Computed edits to a nanobody on a helical face of a Tlp homolog

One histidine, the only ring-bearing residue in an otherwise acidic, isoleucine-studded helical site, marked the centre of the surface studied here. The target was a Protein Tlp homolog from Eubacteriales.

Target sequence: MKNKPDDRTNNAARIQHNITNTIENIHRADEMIEETSDDNMRRTLEEKNKRREEALKGMKSEMKDETIARENGYK

The binder was a nanobody.

Starting binder sequence: QVQLVESGGGLVQAGGSLRLSCTASGRTDSIKRMAWFRQAPGKEREFLATVYWDDGTTYYMDSVKGRFTISRDKGKNTVYLQMDSLKPEDTAVYYCTARESGSGPTTYWGQGTQVTVSS

Predicted complex (target, then binder):
Amino acid sequence: MKNKPDDRTNNAARIQHNITNTIENIHRADEMIEETSDDNMRRTLEEKNKRREEALKGMKSEMKDETIARENGYK
Amino acid sequence: QVQLVESGGGLVQAGGSLRLSCTASGRTDSIKRMAWFRQAPGKEREFLATVYWDDGTTYYMDSVKGRFTISRDKGKNTVYLQMDSLKPEDTAVYYCTARESGSGPTTYWGQGTQVTVSS
Repeated sequence: MKNKPDDRTNNAARIQHNITNTIENIHRADEMIEETSDDNMRRTLEEKNKRREEALKGMKSEMKDETIARENGYK
Repeated sequence: QVQLVESGGGLVQAGGSLRLSCTASGRTDSIKRMAWFRQAPGKEREFLATVYWDDGTTYYMDSVKGRFTISRDKGKNTVYLQMDSLKPEDTAVYYCTARESGSGPTTYWGQGTQVTVSS
């Protein structure tokens, strides 16, 4: 069980929510890419997924930094 | 091309555990991530969890977080789904997928393996 102070920086929960939404969107887009015959739509979805995967890397780094800060008493 | 073969499905009591395996063969050097989906009778297919192949990073949907664990063994080209605290509503056909890096529609699907959880 996690005992967080009630403060303005619920960053871990916010980051996790964003991660979950992003990965769901990646997989829904993968399904649409498989189903579409429209080359322009496929390309657009692939580019969105590329940006989503870059965002995941950033959010993973933010989660790691948030964990370190909490262990060190920051925030 | 990538071929995926799932195994490990079966009948299990509620509260029990089951481990699914999915082995990839063919051109496996371009796999970027693998994932598990499931489809229960009369329901839409549901994404459950994914693992990124190079660094092993995992992500889970809230419906299975804390009960299911995805993992991979790169040496065996195999992804696993450890399912604990199983409930009758987990009854479904479970599918393994592999997404290749690069352009084009290159997501591969296994044939599925049935998991049945009895009360």

That histidine was target His27. In the starting model it lay against binder Phe37, Phe47 and Thr50. Binder Arg33 paired with target Asp30 and Glu53, while binder Tyr59 covered target Ile19, Ile23 and Leu56. Both chains were numbered sequentially. Structures and binding effects alike were read from a prediction model's view of the interface; none was measured.

1. Swap in Asp29Phe (CDR1) and Thr58Lys (CDR2), and the binder ended up a stronger one by prediction, so the variant became the current lead. Neither position had a steady target contact before or after. Binder Phe37 and Trp109 newly rested on target Glu31, but the contacts did not tie this to either edit. Together the edits made the binder more positive, which may have suited an acidic surface.

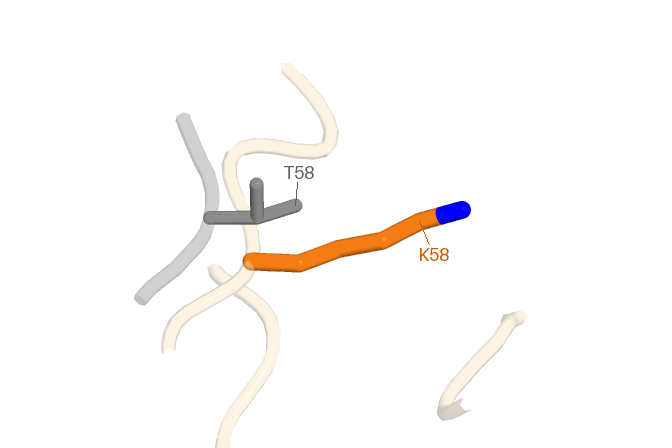
Close-up of Thr58Lys, with the old side chain in gray and the new one in orange; no target residue (blue) is close enough to be drawn. Only one of the repeated predictions is pictured each time, with dashes for its possible hydrogen bonds; the text goes by what most predictions agree on, which may be fewer bonds.

2. The complex between the target and the Ser103Asp, Thr107Val variant was predicted to bind more tightly than the current lead, and it took over that role. Both positions are in CDR3. Ser103 had no steady contact; Asp103 formed a salt bridge with target Lys50, a natural pairing of opposite charges. Thr107 had only brushed target Asp30, whereas Val107 packed against it. The two gains were not separated.

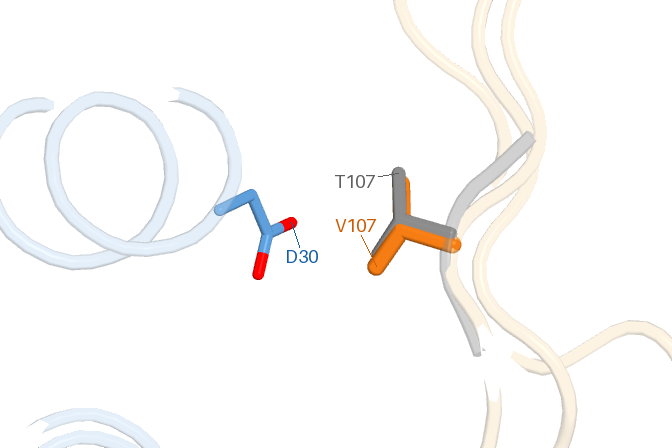
Close-up of Thr107Val beside target Asp30.

3. Arg33Gln (CDR1) and Thr50Ser (CDR2) were evaluated together for their effect on binding, and the predicted call was strongly unfavorable; the lead stood. Arg33 had paired with target Asp30 and Glu53 and hydrogen-bonded to His27, which Thr50 also contacted. The variant gave no reliable placement on the target. Neutral glutamine cannot form arginine's salt bridges, a likely part of the loss, though the serine edit may have contributed.

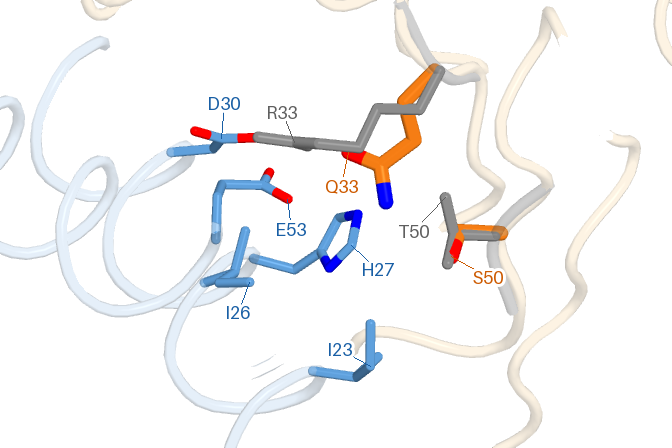
Close-up of Arg33Gln and Thr50Ser, the variant laid onto the earlier design's pose, with target Ile23, His27, Asp30 and Glu53 among the residues drawn.

4. Logged: Tyr59Leu (CDR2) with Gly104Thr (CDR3). Predicted affinity for the target worsened greatly, and the lead was kept. Tyr59 had covered target Ile19, Ile23 and Leu56; Gly104 had no steady contact in the lead. No dependable pose emerged for the variant. Leucine is greasy but lacks the aromatic ring, which may have mattered here, although the threonine edit was not ruled out.

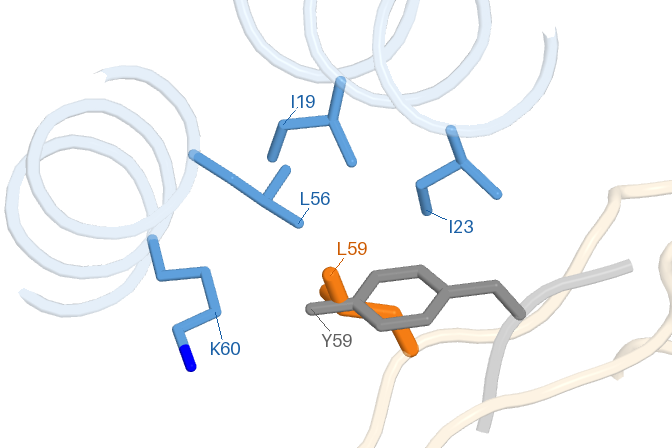
Close-up of Tyr59Leu near target Ile19, Ile23, Leu56 and Lys60.

5. Taken together, Met34Phe (CDR1) and Pro105Ala (CDR3) appeared to disfavor binding in the prediction, and the lead was unchanged. Position 34 touched nothing on the target in either version, and position 105 only grazed Glu46 in both. Elsewhere, binder Lys32 lost its packing on target Glu53 and Tyr52 lost Leu56, while Trp109 gained a hydrogen bond to Glu34. The edited residues' own contacts did not explain the drop.

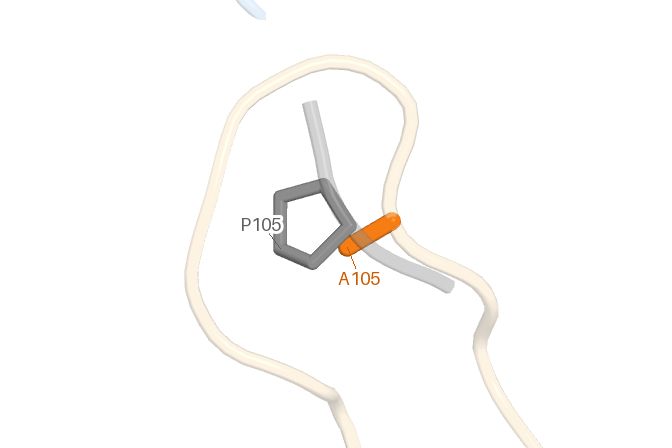
Close-up of Pro105Ala, with no target residue close enough to be drawn.

6. Swap in Tyr52His (CDR2) and the binder ended up far weaker by prediction; the lead remained. Tyr52 had packed on target Ile23, Glu53 and Leu56 and hydrogen-bonded to Glu53. With histidine, the model could not place the binder with confidence. Histidine can also hydrogen-bond, so the loss more likely reflected its smaller, more polar ring. This was a single edit, so the effect belonged to position 52.

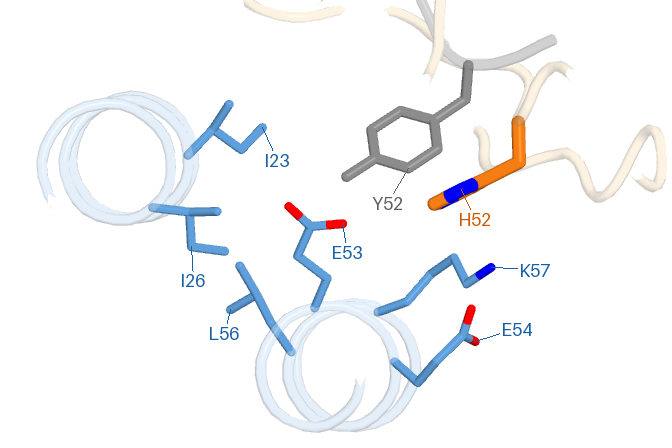
Close-up of Tyr52His, with target Ile23, Glu53 and Leu56 among the residues drawn.

7. The complex between the target and the Lys32His (CDR1), Tyr52Ile (CDR2) variant was predicted to bind far less tightly than the current lead, which was retained. Lys32 had both packed on and formed a salt bridge with target Glu53, the same residue that Tyr52 held by a hydrogen bond. The new arrangement could not be modelled reliably. Isoleucine offers neither a ring nor a hydrogen-bonding group, a plausible contributor, but the edits were not separated.

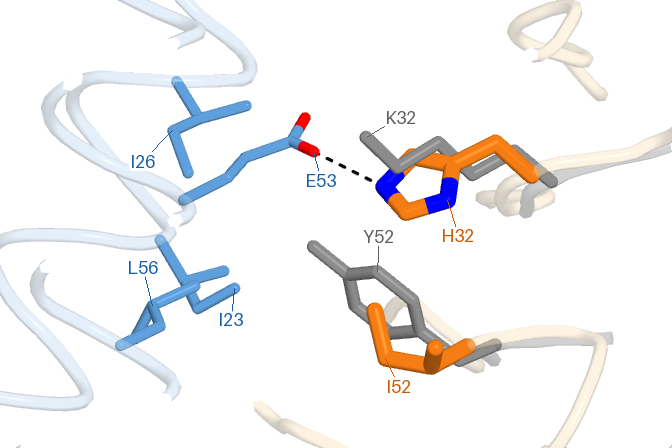
Close-up of Tyr52Ile and Lys32His, with target Ile23, Ile26, Glu53 and Leu56 drawn.

8. Thr57Val and Tyr59Trp, both in CDR2, were evaluated for their effect on binding, and the predicted call was unfavorable; the lead held. Val57 packed on target Lys60, which Thr57 had only grazed. Trp59 kept Ile19 and Ile23, added Gln16 and Thr20, and gave up Leu56. Binder Thr50 meanwhile lost its packing on Ile23. Tryptophan's extra bulk may have disturbed the neighbouring fit, despite the new contacts.

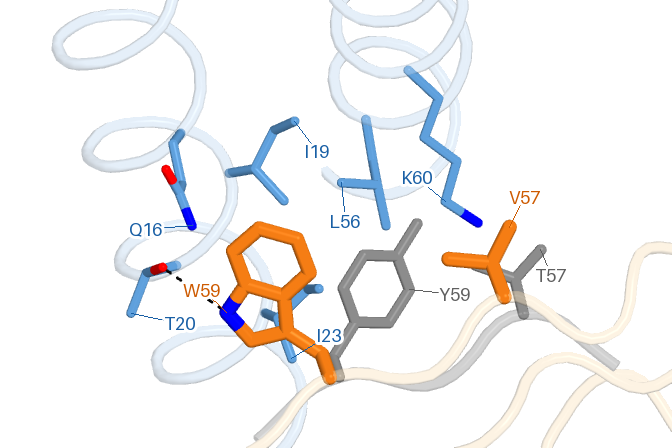
Close-up of Tyr59Trp and Thr57Val, with target Gln16, Ile19, Thr20, Ile23, Leu56 and Lys60 drawn.

9. Logged: Tyr52Phe with Thr57Ser, both in CDR2. Predicted affinity for the target was maintained, and with no clear gain the lead was not replaced. Phe52 still packed on target Ile23 and Leu56 and reached Lys60, but lost Glu53, to which phenylalanine's side chain cannot hydrogen-bond. Ser57, like Thr57, only skimmed Lys60. The whole pose shifted: binder Arg33 lost its links to His27 and Asp30, while binder Glu44 paired with target Arg28. These changes may have offset one another.

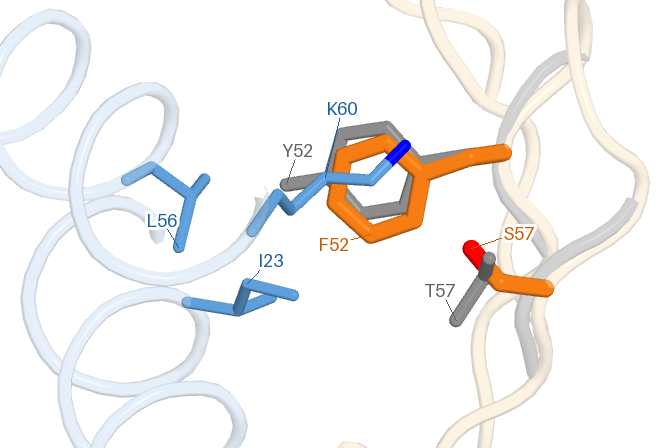
Close-up of Tyr52Phe and Thr57Ser, the old binder laid onto the new pose, with target Ile23, Leu56 and Lys60 drawn.

10. Taken on its own, Lys32Leu (CDR1) appeared to favor binding in the prediction, and this variant became the current lead. Lys32 had packed on target Glu53 and formed a salt bridge with it; Leu32 kept only the packing. Binder Met61 also lost its contact with target Thr20. The listed contacts therefore did not explain the improvement, though Glu53 still had binder Arg33 and Tyr52 as polar partners.

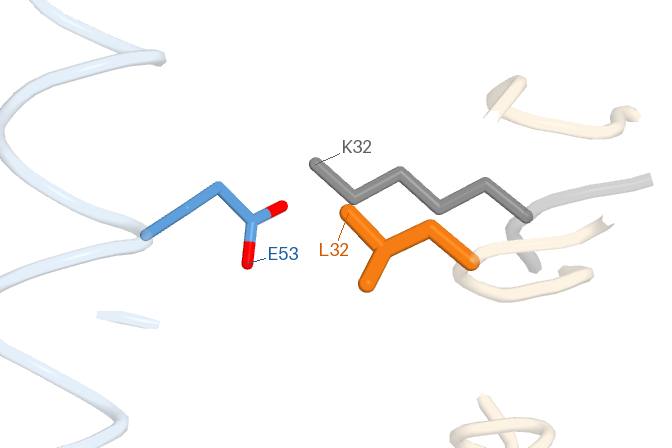
Close-up of Lys32Leu beside target Glu53.

11. Swap in Thr50His (CDR2) and the binder ended up far weaker by prediction; the lead stayed in place. Thr50 had hydrogen-bonded to and packed on target His27. The model found no trustworthy position for the histidine version. Histidine is much larger than threonine, so crowding against His27 was a reasonable inference. As the only edit, it tied the loss to position 50.

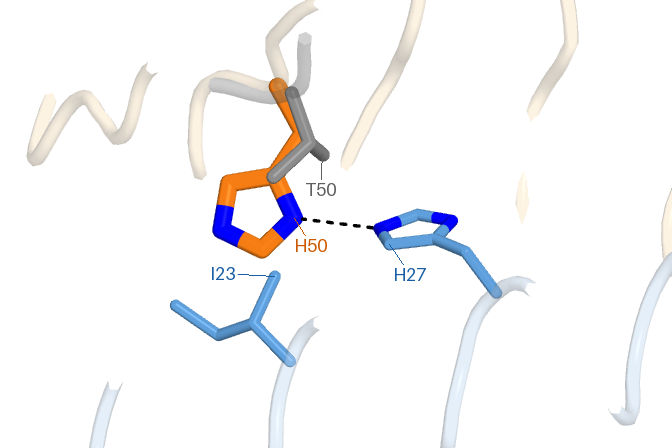
Close-up of Thr50His near target Ile23 and His27.

12. The complex between the target and the Tyr59Arg (CDR2) variant was predicted to bind far less tightly than the current lead, which was kept. In that lead, Tyr59 packed on target Ile19, Ile23 and Lys60. Its replacement left no well-defined pose. Arginine put a positive charge where the neighbours were two greasy isoleucines and a positive lysine, a likely mismatch. Here the loss could be assigned to position 59 alone.

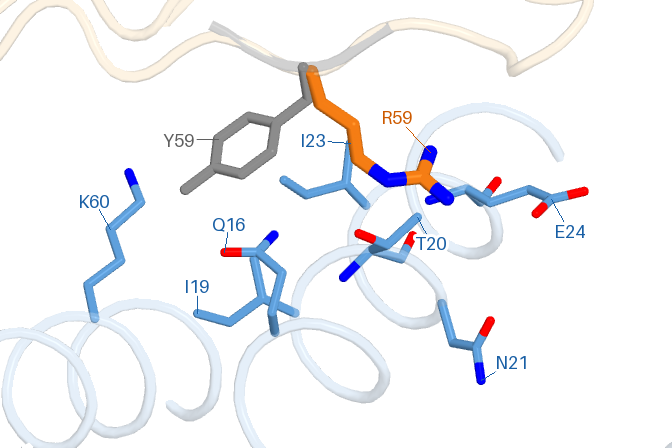
Close-up of Tyr59Arg, the variant laid onto the earlier design's pose, with target Ile19, Ile23 and Lys60 among the residues drawn.

13. Tyr52Ser and Tyr59Gln, both in CDR2, were evaluated for their effect on binding, and the predicted call was strongly unfavorable; the lead did not change. Tyr52 had held target Glu53 and Leu56, and Tyr59 had covered Ile19, Ile23 and Lys60. The variant's placement was too uncertain to interpret. Both edits replaced an aromatic ring with a smaller polar group, which probably cost packing, but their shares could not be divided.

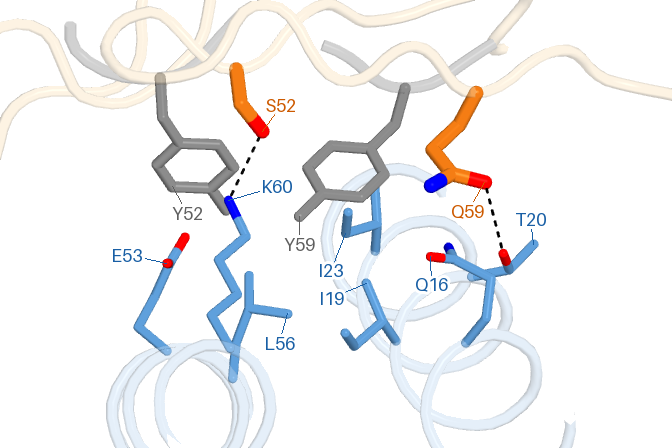
Close-up of Tyr59Gln and Tyr52Ser, with target Ile19, Ile23, Glu53, Leu56 and Lys60 among the residues drawn.

14. Logged: Tyr52Arg (CDR2). Predicted affinity for the target worsened greatly, and the lead survived. Tyr52 had hydrogen-bonded to target Glu53 and packed on it and Leu56. An arginine could in principle attract Glu53, yet the model reached no convincing pose. Opposite charge alone evidently did not replace the tyrosine in the prediction; the missing aromatic ring was the likelier reason.

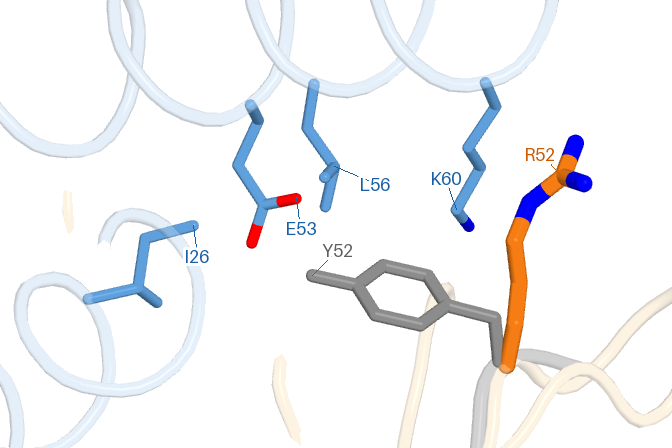
Close-up of Tyr52Arg, the variant laid onto the earlier design's pose, with target Ile26, Glu53, Leu56 and Lys60 drawn.

15. Taken together, Tyr59Ala (CDR2) and Val107Phe (CDR3) appeared to disfavor binding strongly in the prediction, leaving the lead as it was. Ala59 merely grazed target Ile19 and Ile23 and no longer reached Lys60. Phe107 kept Asp30 and added His27. Binder Leu32 lost Glu53, and Arg45 lost its salt bridge with Glu35. Alanine's small size plausibly explained the thinner cover at position 59, but not necessarily the whole decline.

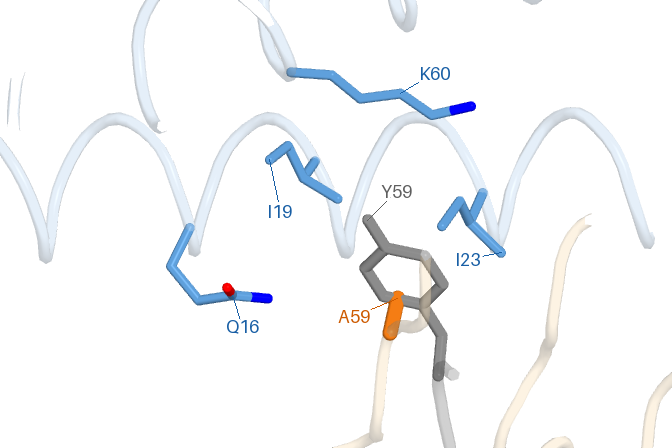
Close-up of Tyr59Ala, with target Gln16, Ile19, Ile23 and Lys60 drawn.

16. Swap in Leu32Met (CDR1) and Thr50Ile (CDR2), and the binder ended up far weaker by prediction; the lead was retained. Leu32 had packed on target Glu53, and Thr50 had packed on and hydrogen-bonded to His27. The model offered no firm pose for the pair. Isoleucine's side chain cannot hydrogen-bond, which may have hurt at His27, though the methionine edit remained a possible contributor.

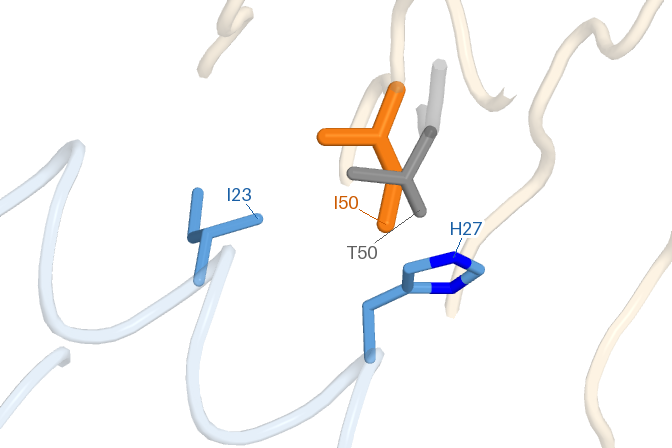
Close-up of Thr50Ile near target Ile23 and His27.

17. The complex between the target and the Asp55Lys, Tyr59Phe variant, edited twice in CDR2, was predicted to bind far less tightly than the current lead, which stayed. Asp55 had formed a salt bridge with target Lys60, and Tyr59 had packed on that lysine, Ile19 and Ile23. No secure placement was obtained. Lys55 would repel Lys60, a likely part of the loss; whether Phe59 was harmful by itself was left open.

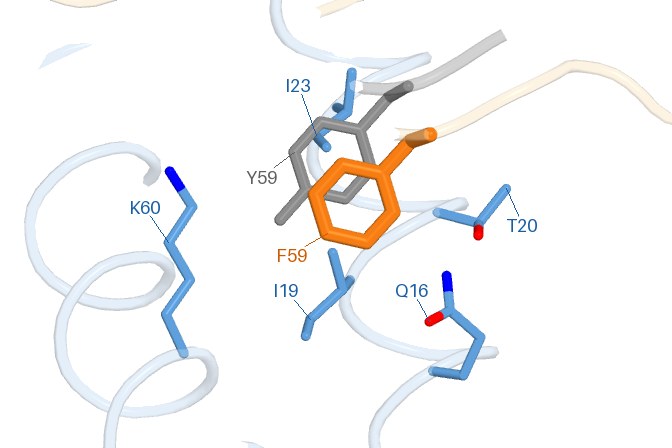
Close-up of Tyr59Phe, with target Ile19, Ile23 and Lys60 among the residues drawn.

18. Thr50Glu and Tyr52Gly, both in CDR2, were evaluated for their effect on binding, and the predicted call was strongly unfavorable; the lead was again unchanged. Thr50 had contacted target His27, while Tyr52 had held Glu53 and Leu56. The variant's pose could not be trusted. Glycine has no side chain with which to replace tyrosine's contacts, and glutamate added negative charge near an acidic surface. Either edit could have contributed.

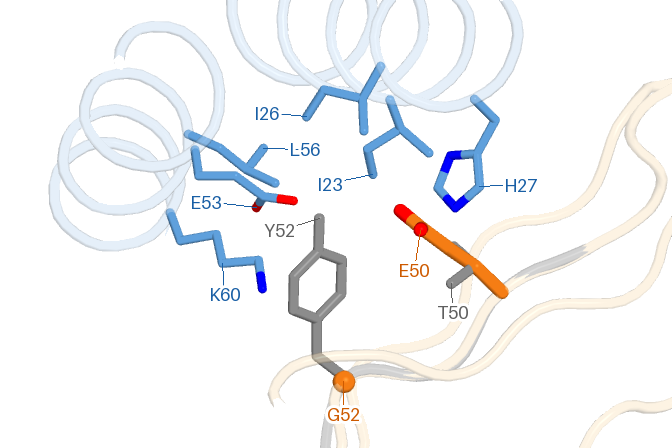
Close-up of Tyr52Gly and Thr50Glu, the variant laid onto the earlier design's pose, with target His27, Glu53 and Leu56 among the residues drawn.

The best design overall was the Lys32Leu variant, which also carried Asp29Phe, Thr58Lys, Ser103Asp and Thr107Val. It was predicted to bind far better than the starting binder.

Final binder sequence: QVQLVESGGGLVQAGGSLRLSCTASGRTFSILRMAWFRQAPGKEREFLATVYWDDGTKYYMDSVKGRFTISRDKGKNTVYLQMDSLKPEDTAVYYCTARESGDGPTVYWGQGTQVTVSS

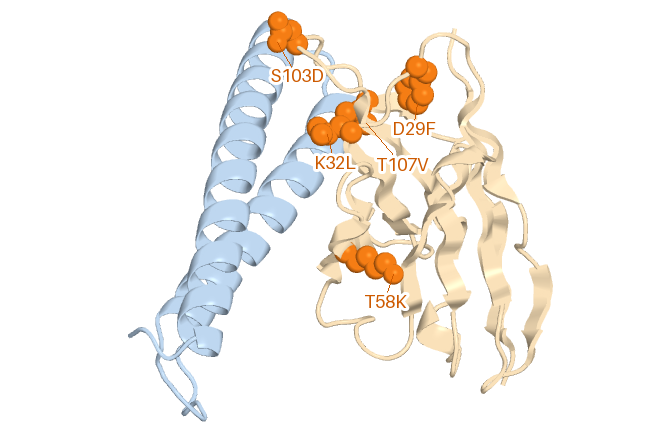
The whole final complex, with the target in pale blue, the binder in pale orange and the side chains that differ from the start as orange spheres.

The predictions favored a binder that closes around target His27 and meets the charges on either side. At binder position 50, they favored threonine: histidine failed alone, and serine, isoleucine and glutamate failed alongside other edits. Position 52 called for a large aromatic side chain over Leu56 and beside Glu53. Histidine and arginine failed there alone, whereas phenylalanine, paired with Thr57Ser, held level.

Position 59 favored tyrosine against Ile19, Ile23 and Lys60. Arginine failed alone; leucine, glutamine, alanine and phenylalanine failed in company, and tryptophan, also in company, was less damaging. Arg33 is best kept positive for Asp30 and Glu53, and Asp55 negative for Lys60, although each was tested only within a pair. Asp103 opposite Lys50 and Val107 against Asp30 arrived together in a favorable variant. Leucine at position 32 outperformed lysine even without the salt bridge.

Phe37 and Phe47, both on His27, and Arg45, paired with Glu31 and Glu35, were never edited, so their importance is inferred from contacts alone. The main things to avoid are losing the ring at position 52 or 59, replacing Thr50, and placing positive charge beside Lys60. New contacts alone are also a poor guide: some variants gained them and were still predicted to bind less well.